The target is a Mov34/MPN/PAD-1 family protein from Gammaproteobacteria, possibly just one domain of it. The site combines a helical face with neighboring strands and a short loop, and the binder is a 124-residue nanobody.

Target: IGKHILLTMNRIWISEELVDTIITEIVSYAPLETGGAFFGYQAENNDIVITHLISSGPKAKHKKFSFEPDQEYQLSQMEIIYYENEGRLSYLGDWHSHPVSSP

Starting nanobody: QVQLQESGGGLVQAGDSLRLSCAASGRIFAIYAVGWFRQAPGKEREFVAGIEWIGGSTHYADFVKGRFTISRDNVKNTVYLQMNSLKPEDTAVYYCAAQLFDSSSYSESEFDYWGQGTQVTVSS

Computed backbone of the complex, before any changes:
Amino acid sequence: IGKHILLTMNRIWISEELVDTIITEIVSYAPLETGGAFFGYQAENNDIVITHLISSGPKAKHKKFSFEPDQEYQLSQMEIIYYENEGRLSYLGDWHSHPVSSP
Amino acid sequence: QVQLQESGGGLVQAGDSLRLSCAASGRIFAIYAVGWFRQAPGKEREFVAGIEWIGGSTHYADFVKGRFTISRDNVKNTVYLQMNSLKPEDTAVYYCAAQLFDSSSYSESEFDYWGQGTQVTVSS
């Protein structure tokens, strides 16, 4: 019995600079969780291109087994990026870290 | 803030088609998904169809059975619900709603912003 899975393959593009930013953030907060939002666009071939990271924000809550981003900070950063790029970029999703395995 | 405005409702006969529109404005850059819900008199509001803002993945309630199609016009920031083969039981107020940030479901509680609704009436 099969699964109900869309089998369309999308590649995700992200620069080494942005990956290094994520890694630095994870290391900086360990053993607490951190995270952020991905911003970018979908190319004509359906690939996802991540162009910006939006940080957790100054009011984010970083705990050993949970993470709550500062959503109003993230919305205001999204607005800035959106207008700086003539409306061509949009919210793509989130990342967050689990530096310590949950019991 | 996201503002949503529905249009395209009206009175039609069974078997007819209608296309509903939902125009989004405001903080549209943070929209994750848009959904259509409907509420008949005396009933709970129920999910009809949803579309992810980026990527365009669609989801439909079982009662749709291929009769409705949800789509998005990226230039106009507008979501459409094409309703074909309408039945009297489709009579309801149709609402569009937007969900900011990723969510695990299309349940009503996961939608942050709602339109005013547009009446669809299907006579027999």

The helical face runs from the target's Gln71 to Tyr82, and the loop, Ser90 and Tyr91, leads into a strand at Leu92 to Asp94. Nanobody numbering is sequential, and every swap is in the nanobody. All structures and outcomes here are computed, not measured.

Start with Leu100Gln + Phe101Tyr in CDR3. Leu100 has no stable contact, while Phe101 rests against the target's Gln71, Leu75, Met78 and Tyr91. Basically, the pair pushes predicted binding downward. Gln100 reaches the target's Leu75, and Tyr101 keeps the old contacts while hydrogen bonding to the Gln71 backbone. Burying polar groups on this greasy patch may cost more than the bond repays.

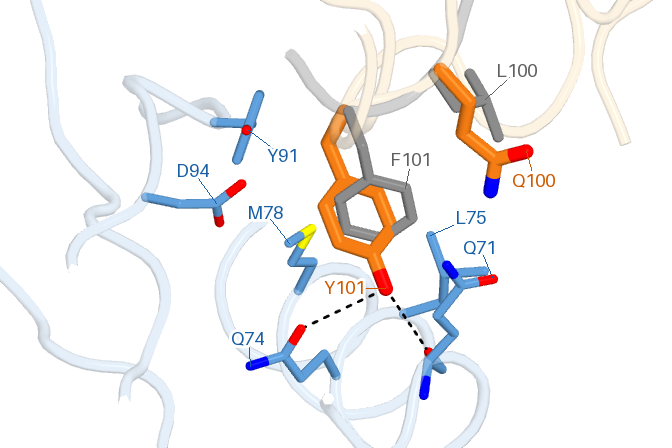
Leu100Gln + Phe101Tyr near the target's Gln71, Leu75, Met78 and Tyr91, with old side chains gray, new ones orange and target residues blue. These views use one predicted model apiece and draw its polar contacts as dashes; the description keeps to bonds found in a majority of the models.

Next is Phe29Tyr + Phe101Leu. Phe29, in CDR1, lies against the target's Met78, Glu79 and Tyr82, with backbone hydrogen bonds to Ser90 and Tyr91; Phe101 covers the neighboring patch. With these swaps, the modelled interaction is essentially undisturbed. Both replacements keep their contacts, suggesting that position 101 needn't be aromatic.

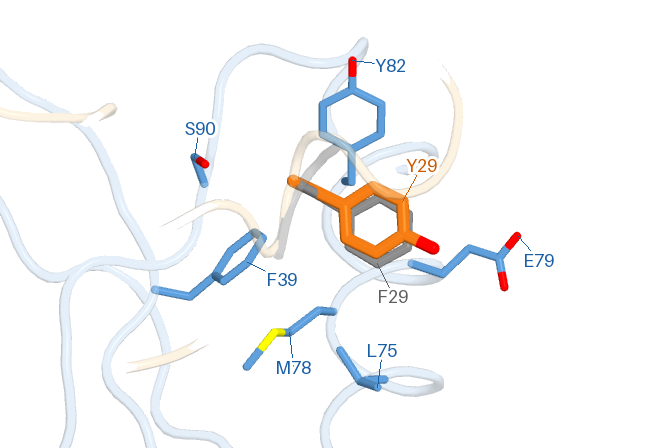
Phe29Tyr beside the target's Met78, Glu79 and Tyr82.

Phe29Trp + Ile31Pro changes the same ring along with Ile31, which only grazes the target's Tyr91. The predicted binding verdict: much worsened. The nanobody has no reliable placement. Tryptophan may be too bulky, or proline may distort CDR1.

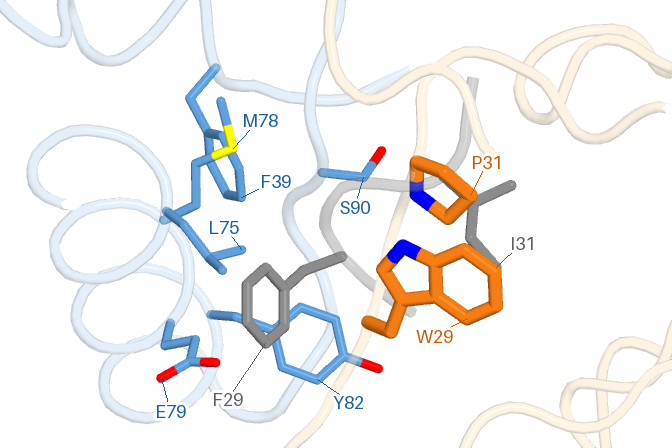
Phe29Trp + Ile31Pro with the target's Met78, Glu79 and Tyr82.

Phe29Leu + Ile31Leu puts leucine at both positions, one nestled against the target's helix and the other skimming its Tyr91. Should these swaps be made, recognition is expected to deteriorate sharply. The binding mode becomes uncertain, perhaps because leucine cannot reproduce a flat ring's contacts.

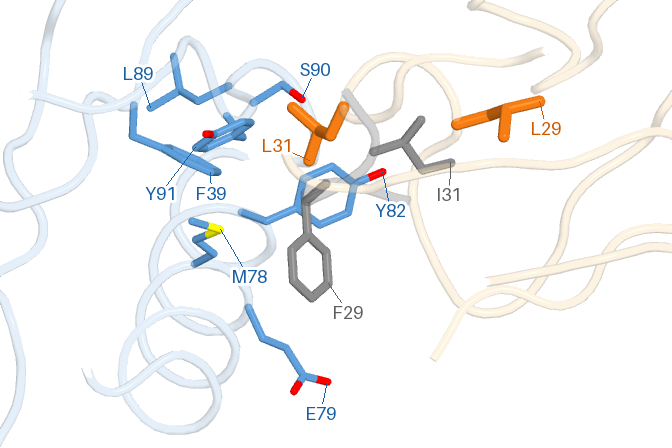
Phe29Leu + Ile31Leu laid onto the earlier design's pose, near the target's Met78, Tyr82 and Tyr91.

In Gly55Gln + Phe101Ser, the outgoing CDR2 glycine has a backbone hydrogen bond to the target's Gln42, and the phenylalanine covers Leu75 and its neighbors. This variant comes out neutral for predicted binding. Gln55 trades that bond for one to the target's Leu92 backbone and touches Ile48. Ser101 only brushes the target's Tyr91, while the binder's Asp102 meets Gly93. Gains may be offsetting losses.

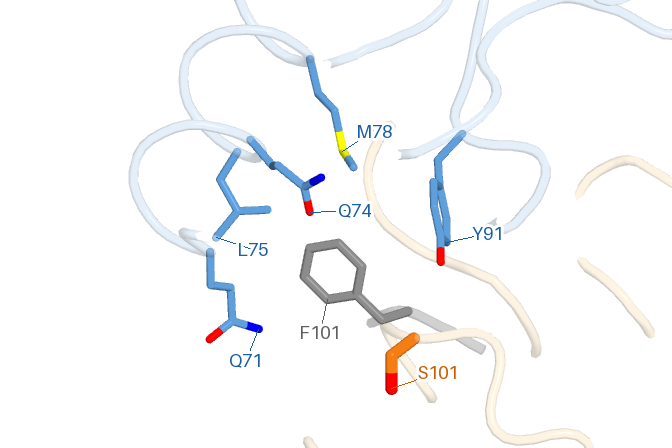
Phe101Ser facing the target's Gln71, Leu75, Met78 and Tyr91.

Phe29Val + Ser57Lys replaces the ring against the target's Met78 and Tyr82, plus a CDR2 serine with no lasting contact. Together they push predicted binding far downward. No dependable pose emerges. Valine is probably too short to fill the ring's space, though lysine could contribute.

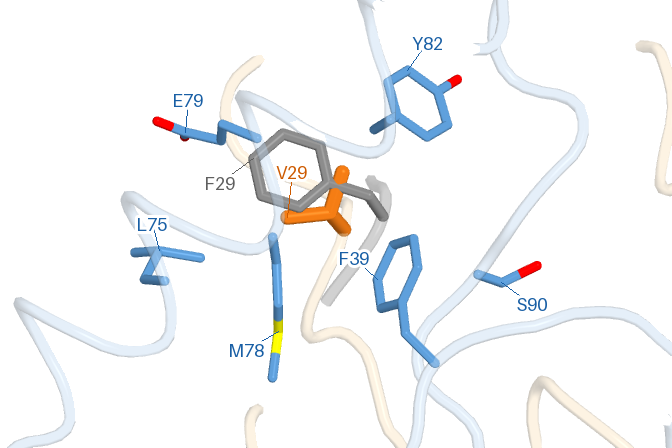
Phe29Val near the target's Met78, Glu79 and Tyr82.

Arg27Tyr changes a CDR1 residue that leans on the target's Leu75. The computed interaction is about the same after this swap. Tyr27 just skims the target's Leu75 and Glu79, and the binder's Phe101 picks up Gln74, so the arginine appears replaceable.

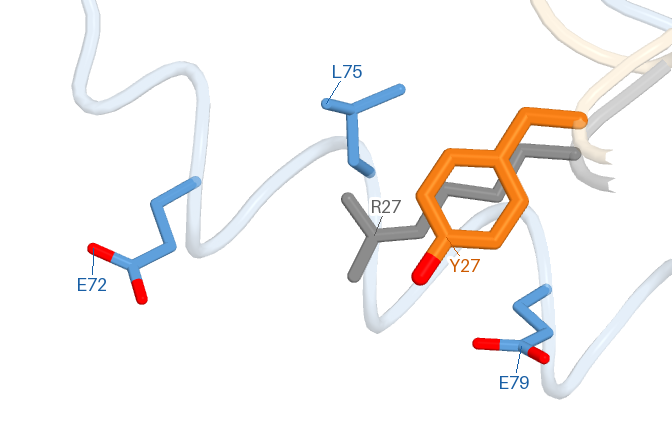
Arg27Tyr alongside the target's Glu72, Leu75 and Glu79.

Now take Trp53Ser + Asp102Ser. Trp53, in CDR2, lightly touches the target's Ser90, and Asp102, in CDR3, hydrogen bonds through its backbone to Tyr91. The verdict on modelled binding: far worse. The complex has no trustworthy arrangement. Either side chain might support its loop's shape, but the pair doesn't tell us which matters.

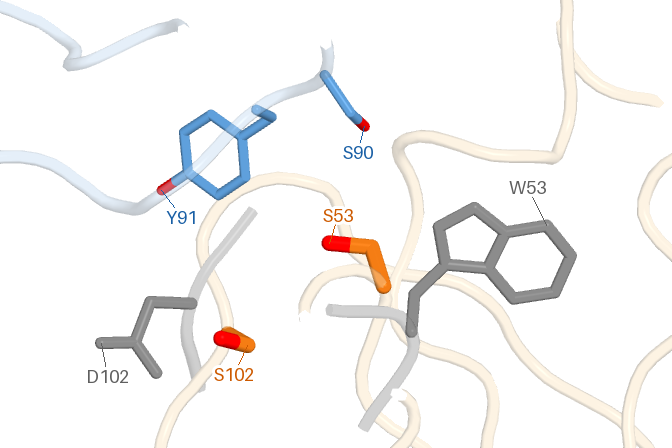
Trp53Ser + Asp102Ser around the target's Ser90 and Tyr91.

Phe29Ser alone exchanges the ring on the target's Met78, Glu79 and Tyr82 for a small polar group. Make this swap and predicted recognition deteriorates badly. The nanobody no longer settles convincingly. Serine could still make the backbone bonds, so the ring itself seems to matter.

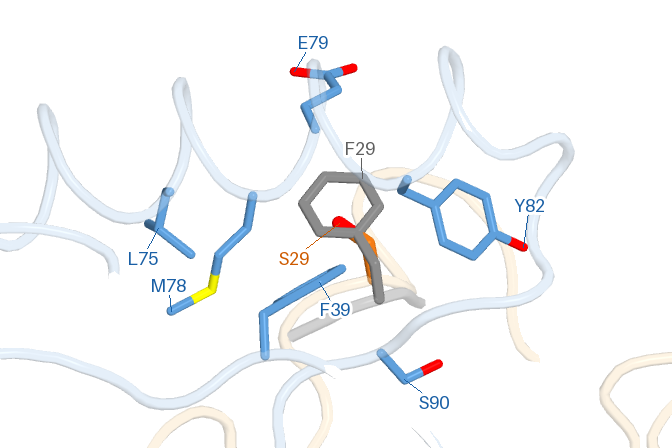
Phe29Ser opposite the target's Met78, Glu79 and Tyr82.

Asp102Pro alters the residue whose backbone bonds to the target's Tyr91. It is predicted to be strongly destabilizing for binding. The pose is unresolved. Proline lacks an amide hydrogen and restricts the backbone, either of which could spoil that bond.

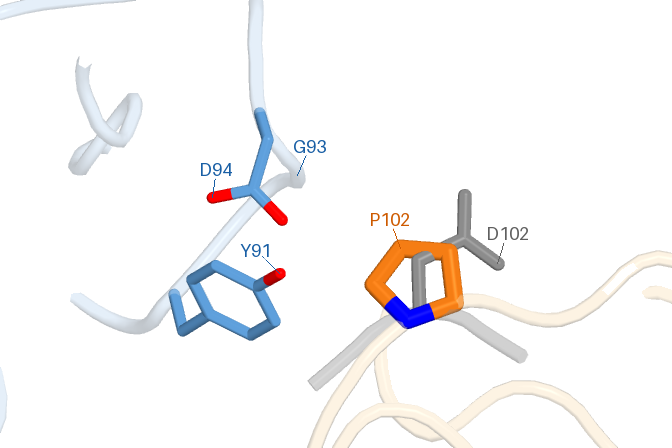
Asp102Pro by the target's Tyr91, Gly93 and Asp94.

Ile28Thr changes the CDR1 residue resting on the target's Tyr82. Basically, it sends predicted binding steeply downward. Placement becomes unreliable. Threonine keeps the branching but is smaller and more polar, so the aromatic ring there likely wants a hydrophobic partner.

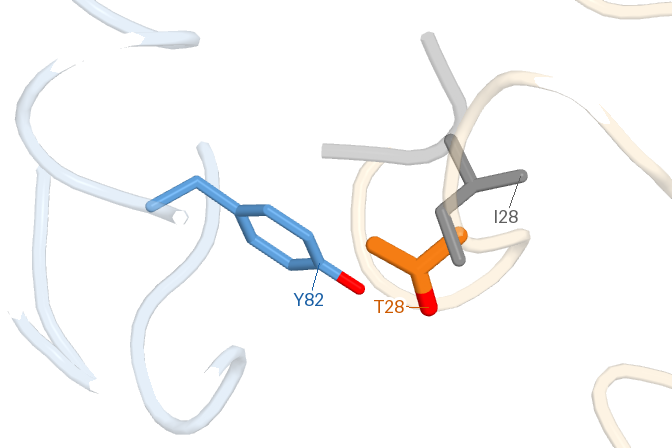
Ile28Thr laid onto the earlier design's pose, beside the target's Tyr82.

Glu52Arg reverses the charge of a CDR2 residue with no consistent target contact. Due to this swap, the modelled interaction is reinforced, and the variant becomes the best design so far. Arg52 grazes the target's Leu92, and the binder's Phe101 gains Gln74. These small changes hardly explain the result, though a positive charge may suit an acidic target.

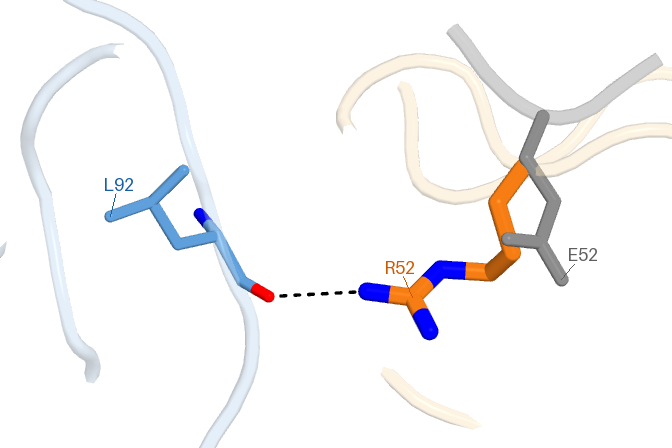
Glu52Arg next to the target's Leu92.

With Arg52 carried forward, Ile54Phe enlarges a CDR2 side chain that sits on the target's Ser90 and Leu92. The predicted verdict: greatly worsened. Phe54 holds only Leu92, and the binder's Phe29 loses its bond to the target's Ser90. The ring may be wedging the surfaces apart.

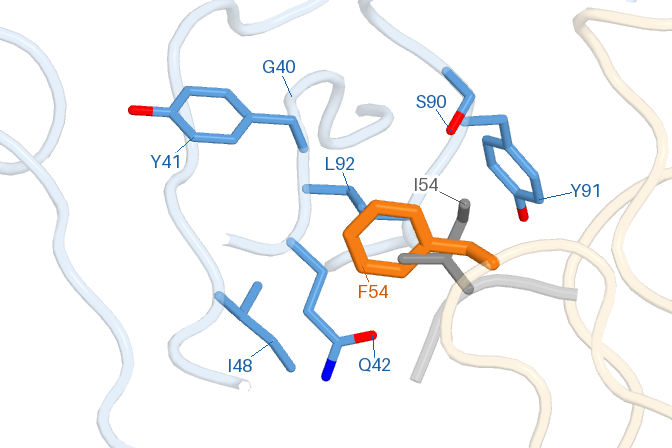
Ile54Phe among the target's Gln42, Ile48, Ser90 and Leu92.

Phe29Leu now appears by itself, replacing the ring against the target's Met78, Glu79 and Tyr82. With it, recognition is expected to fall off severely. Again no credible pose forms, this time with Ile31 intact. Hydrophobicity alone is apparently not enough here.

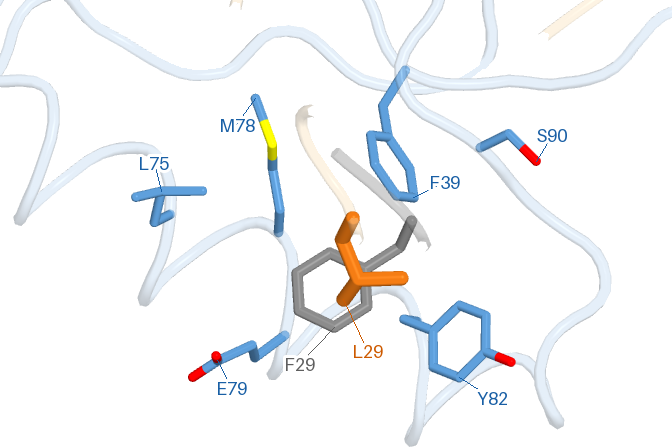
Phe29Leu against the target's Met78, Glu79 and Tyr82.

Phe29Tyr + Asp102Glu adds a hydroxyl to that ring and lengthens the acid, which at this stage touches the target's Asp94 as well as bonding to Tyr91. The pair is stabilizing for predicted binding and joins Arg52 in the best design so far. Tyr29 keeps the phenylalanine's contacts. Glu102 retains the bond to the target's Tyr91, touches Gly93 and hydrogen bonds to the Asp94 backbone, despite the nearby like charge. The extra reach plausibly helps, but neither swap is tested alone.

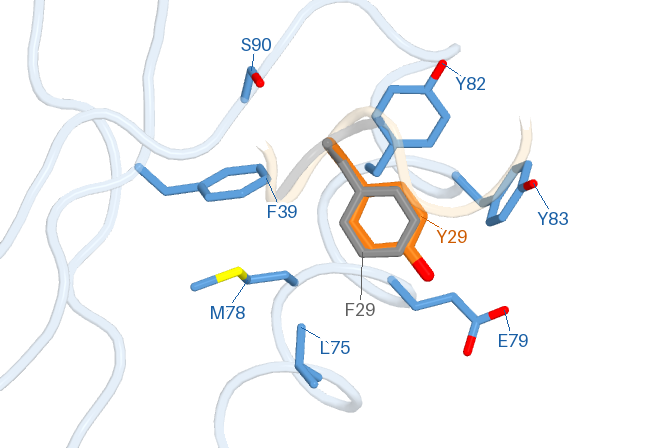
Phe29Tyr with the target's Met78, Glu79, Tyr82 and Tyr83.

Tyr32Trp + Leu100Val changes a CDR1 ring lying on the target's Tyr91 and a leucine without a regular partner. These swaps push predicted binding upward, and both enter the best design so far. Trp32 spreads across the target's Tyr91, Leu92 and Gly93, while Val100 brushes Leu75. The binder's Arg52 gives up a bond it had acquired to the target's Leu92 backbone. The broader ring may more than compensate, although valine could share the credit.

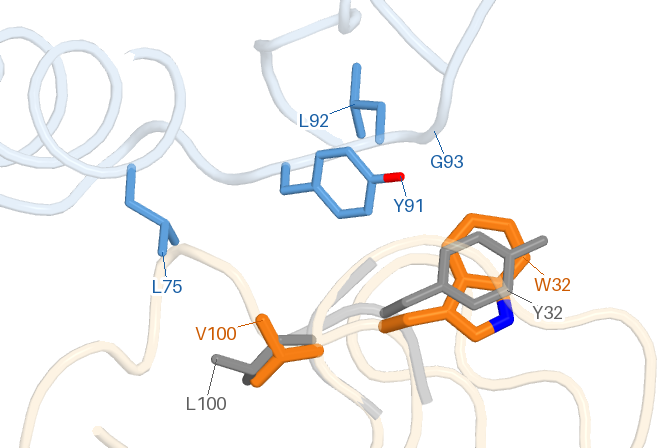
Tyr32Trp + Leu100Val by the target's Leu75, Tyr91, Leu92 and Gly93.

Then comes Ala30Val + Ile31Leu in CDR1. Ala30 lightly touches the target's Leu75, Met78 and Tyr91, and Ile31 grazes Tyr91. The computed interaction is badly undermined. Both positions keep their faint contacts, but the binder's Arg27, Ile28 and Phe101 lose the target's Leu75, Tyr82 and Gln74, respectively. That suggests a shifted loop.

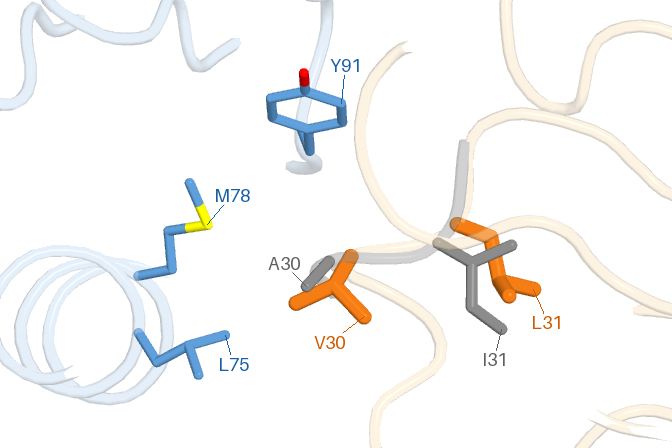
Ala30Val + Ile31Leu near the target's Leu75, Met78 and Tyr91.

Tyr29Glu puts an acid in place of the ring that meets the target's Met78, Glu79 and Tyr82. The verdict on predicted binding: worsened. Glu29 keeps those neighbors and the bond to the target's Tyr91, and reaches Phe39, but loses the Ser90 bond. The binder's Arg27 gains a bond to the target's Leu75 backbone. A carboxylate probably sits poorly among hydrophobic side chains and beside another acid.

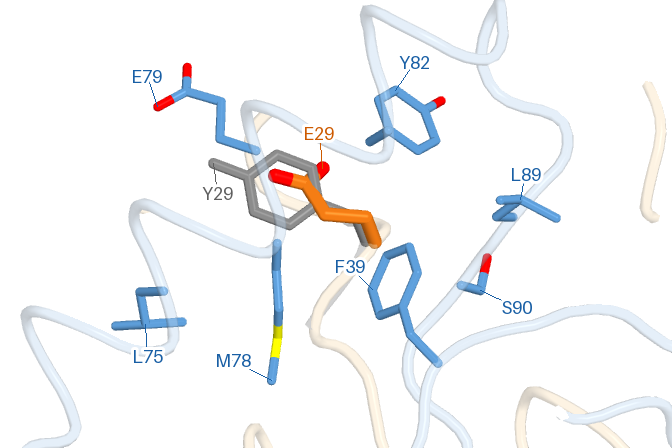
Tyr29Glu surrounded by the target's Phe39, Met78, Glu79 and Tyr82.

The best design overall carries Phe29Tyr + Tyr32Trp + Glu52Arg + Leu100Val + Asp102Glu. It is predicted to bind far better than the start, with a confidently modelled interface in which its Arg27 also forms a salt bridge to the target's Glu72.

Final nanobody: QVQLQESGGGLVQAGDSLRLSCAASGRIYAIWAVGWFRQAPGKEREFVAGIRWIGGSTHYADFVKGRFTISRDNVKNTVYLQMNSLKPEDTAVYYCAAQVFESSSYSESEFDYWGQGTQVTVSS

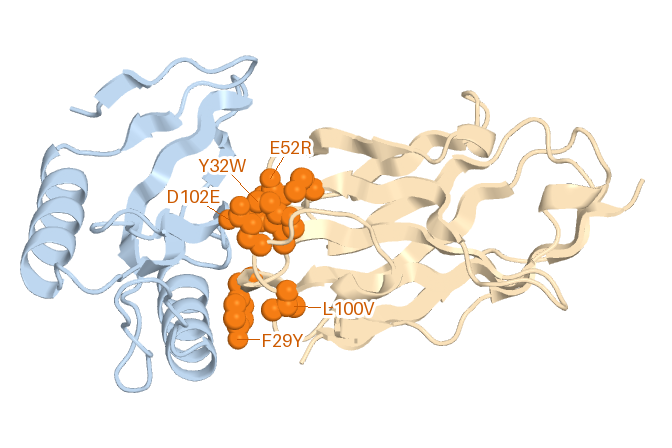
The whole final complex, with the target pale blue, the binder pale orange and side chains that differ from the start as orange spheres.

So what does this target want? The predictions favor phenylalanine or tyrosine at binder position 29, against the target's Met78, Glu79 and Tyr82, with hydrophobic Ile28 alongside. Along the target's Ser90 to Asp94, they favor Ile54, Arg52, a broad ring at 32 and an acid at 102 with its backbone free to hydrogen bond, though Trp32 and Glu102 are only tested with partner swaps. Position 101 covers the target's Leu75 and Met78 but seems more forgiving, as does 27. They argue against nonaromatic residues at 29, threonine at 28, phenylalanine at 54, proline at 102, and reshaping 30 and 31 together, however slight their own contacts look.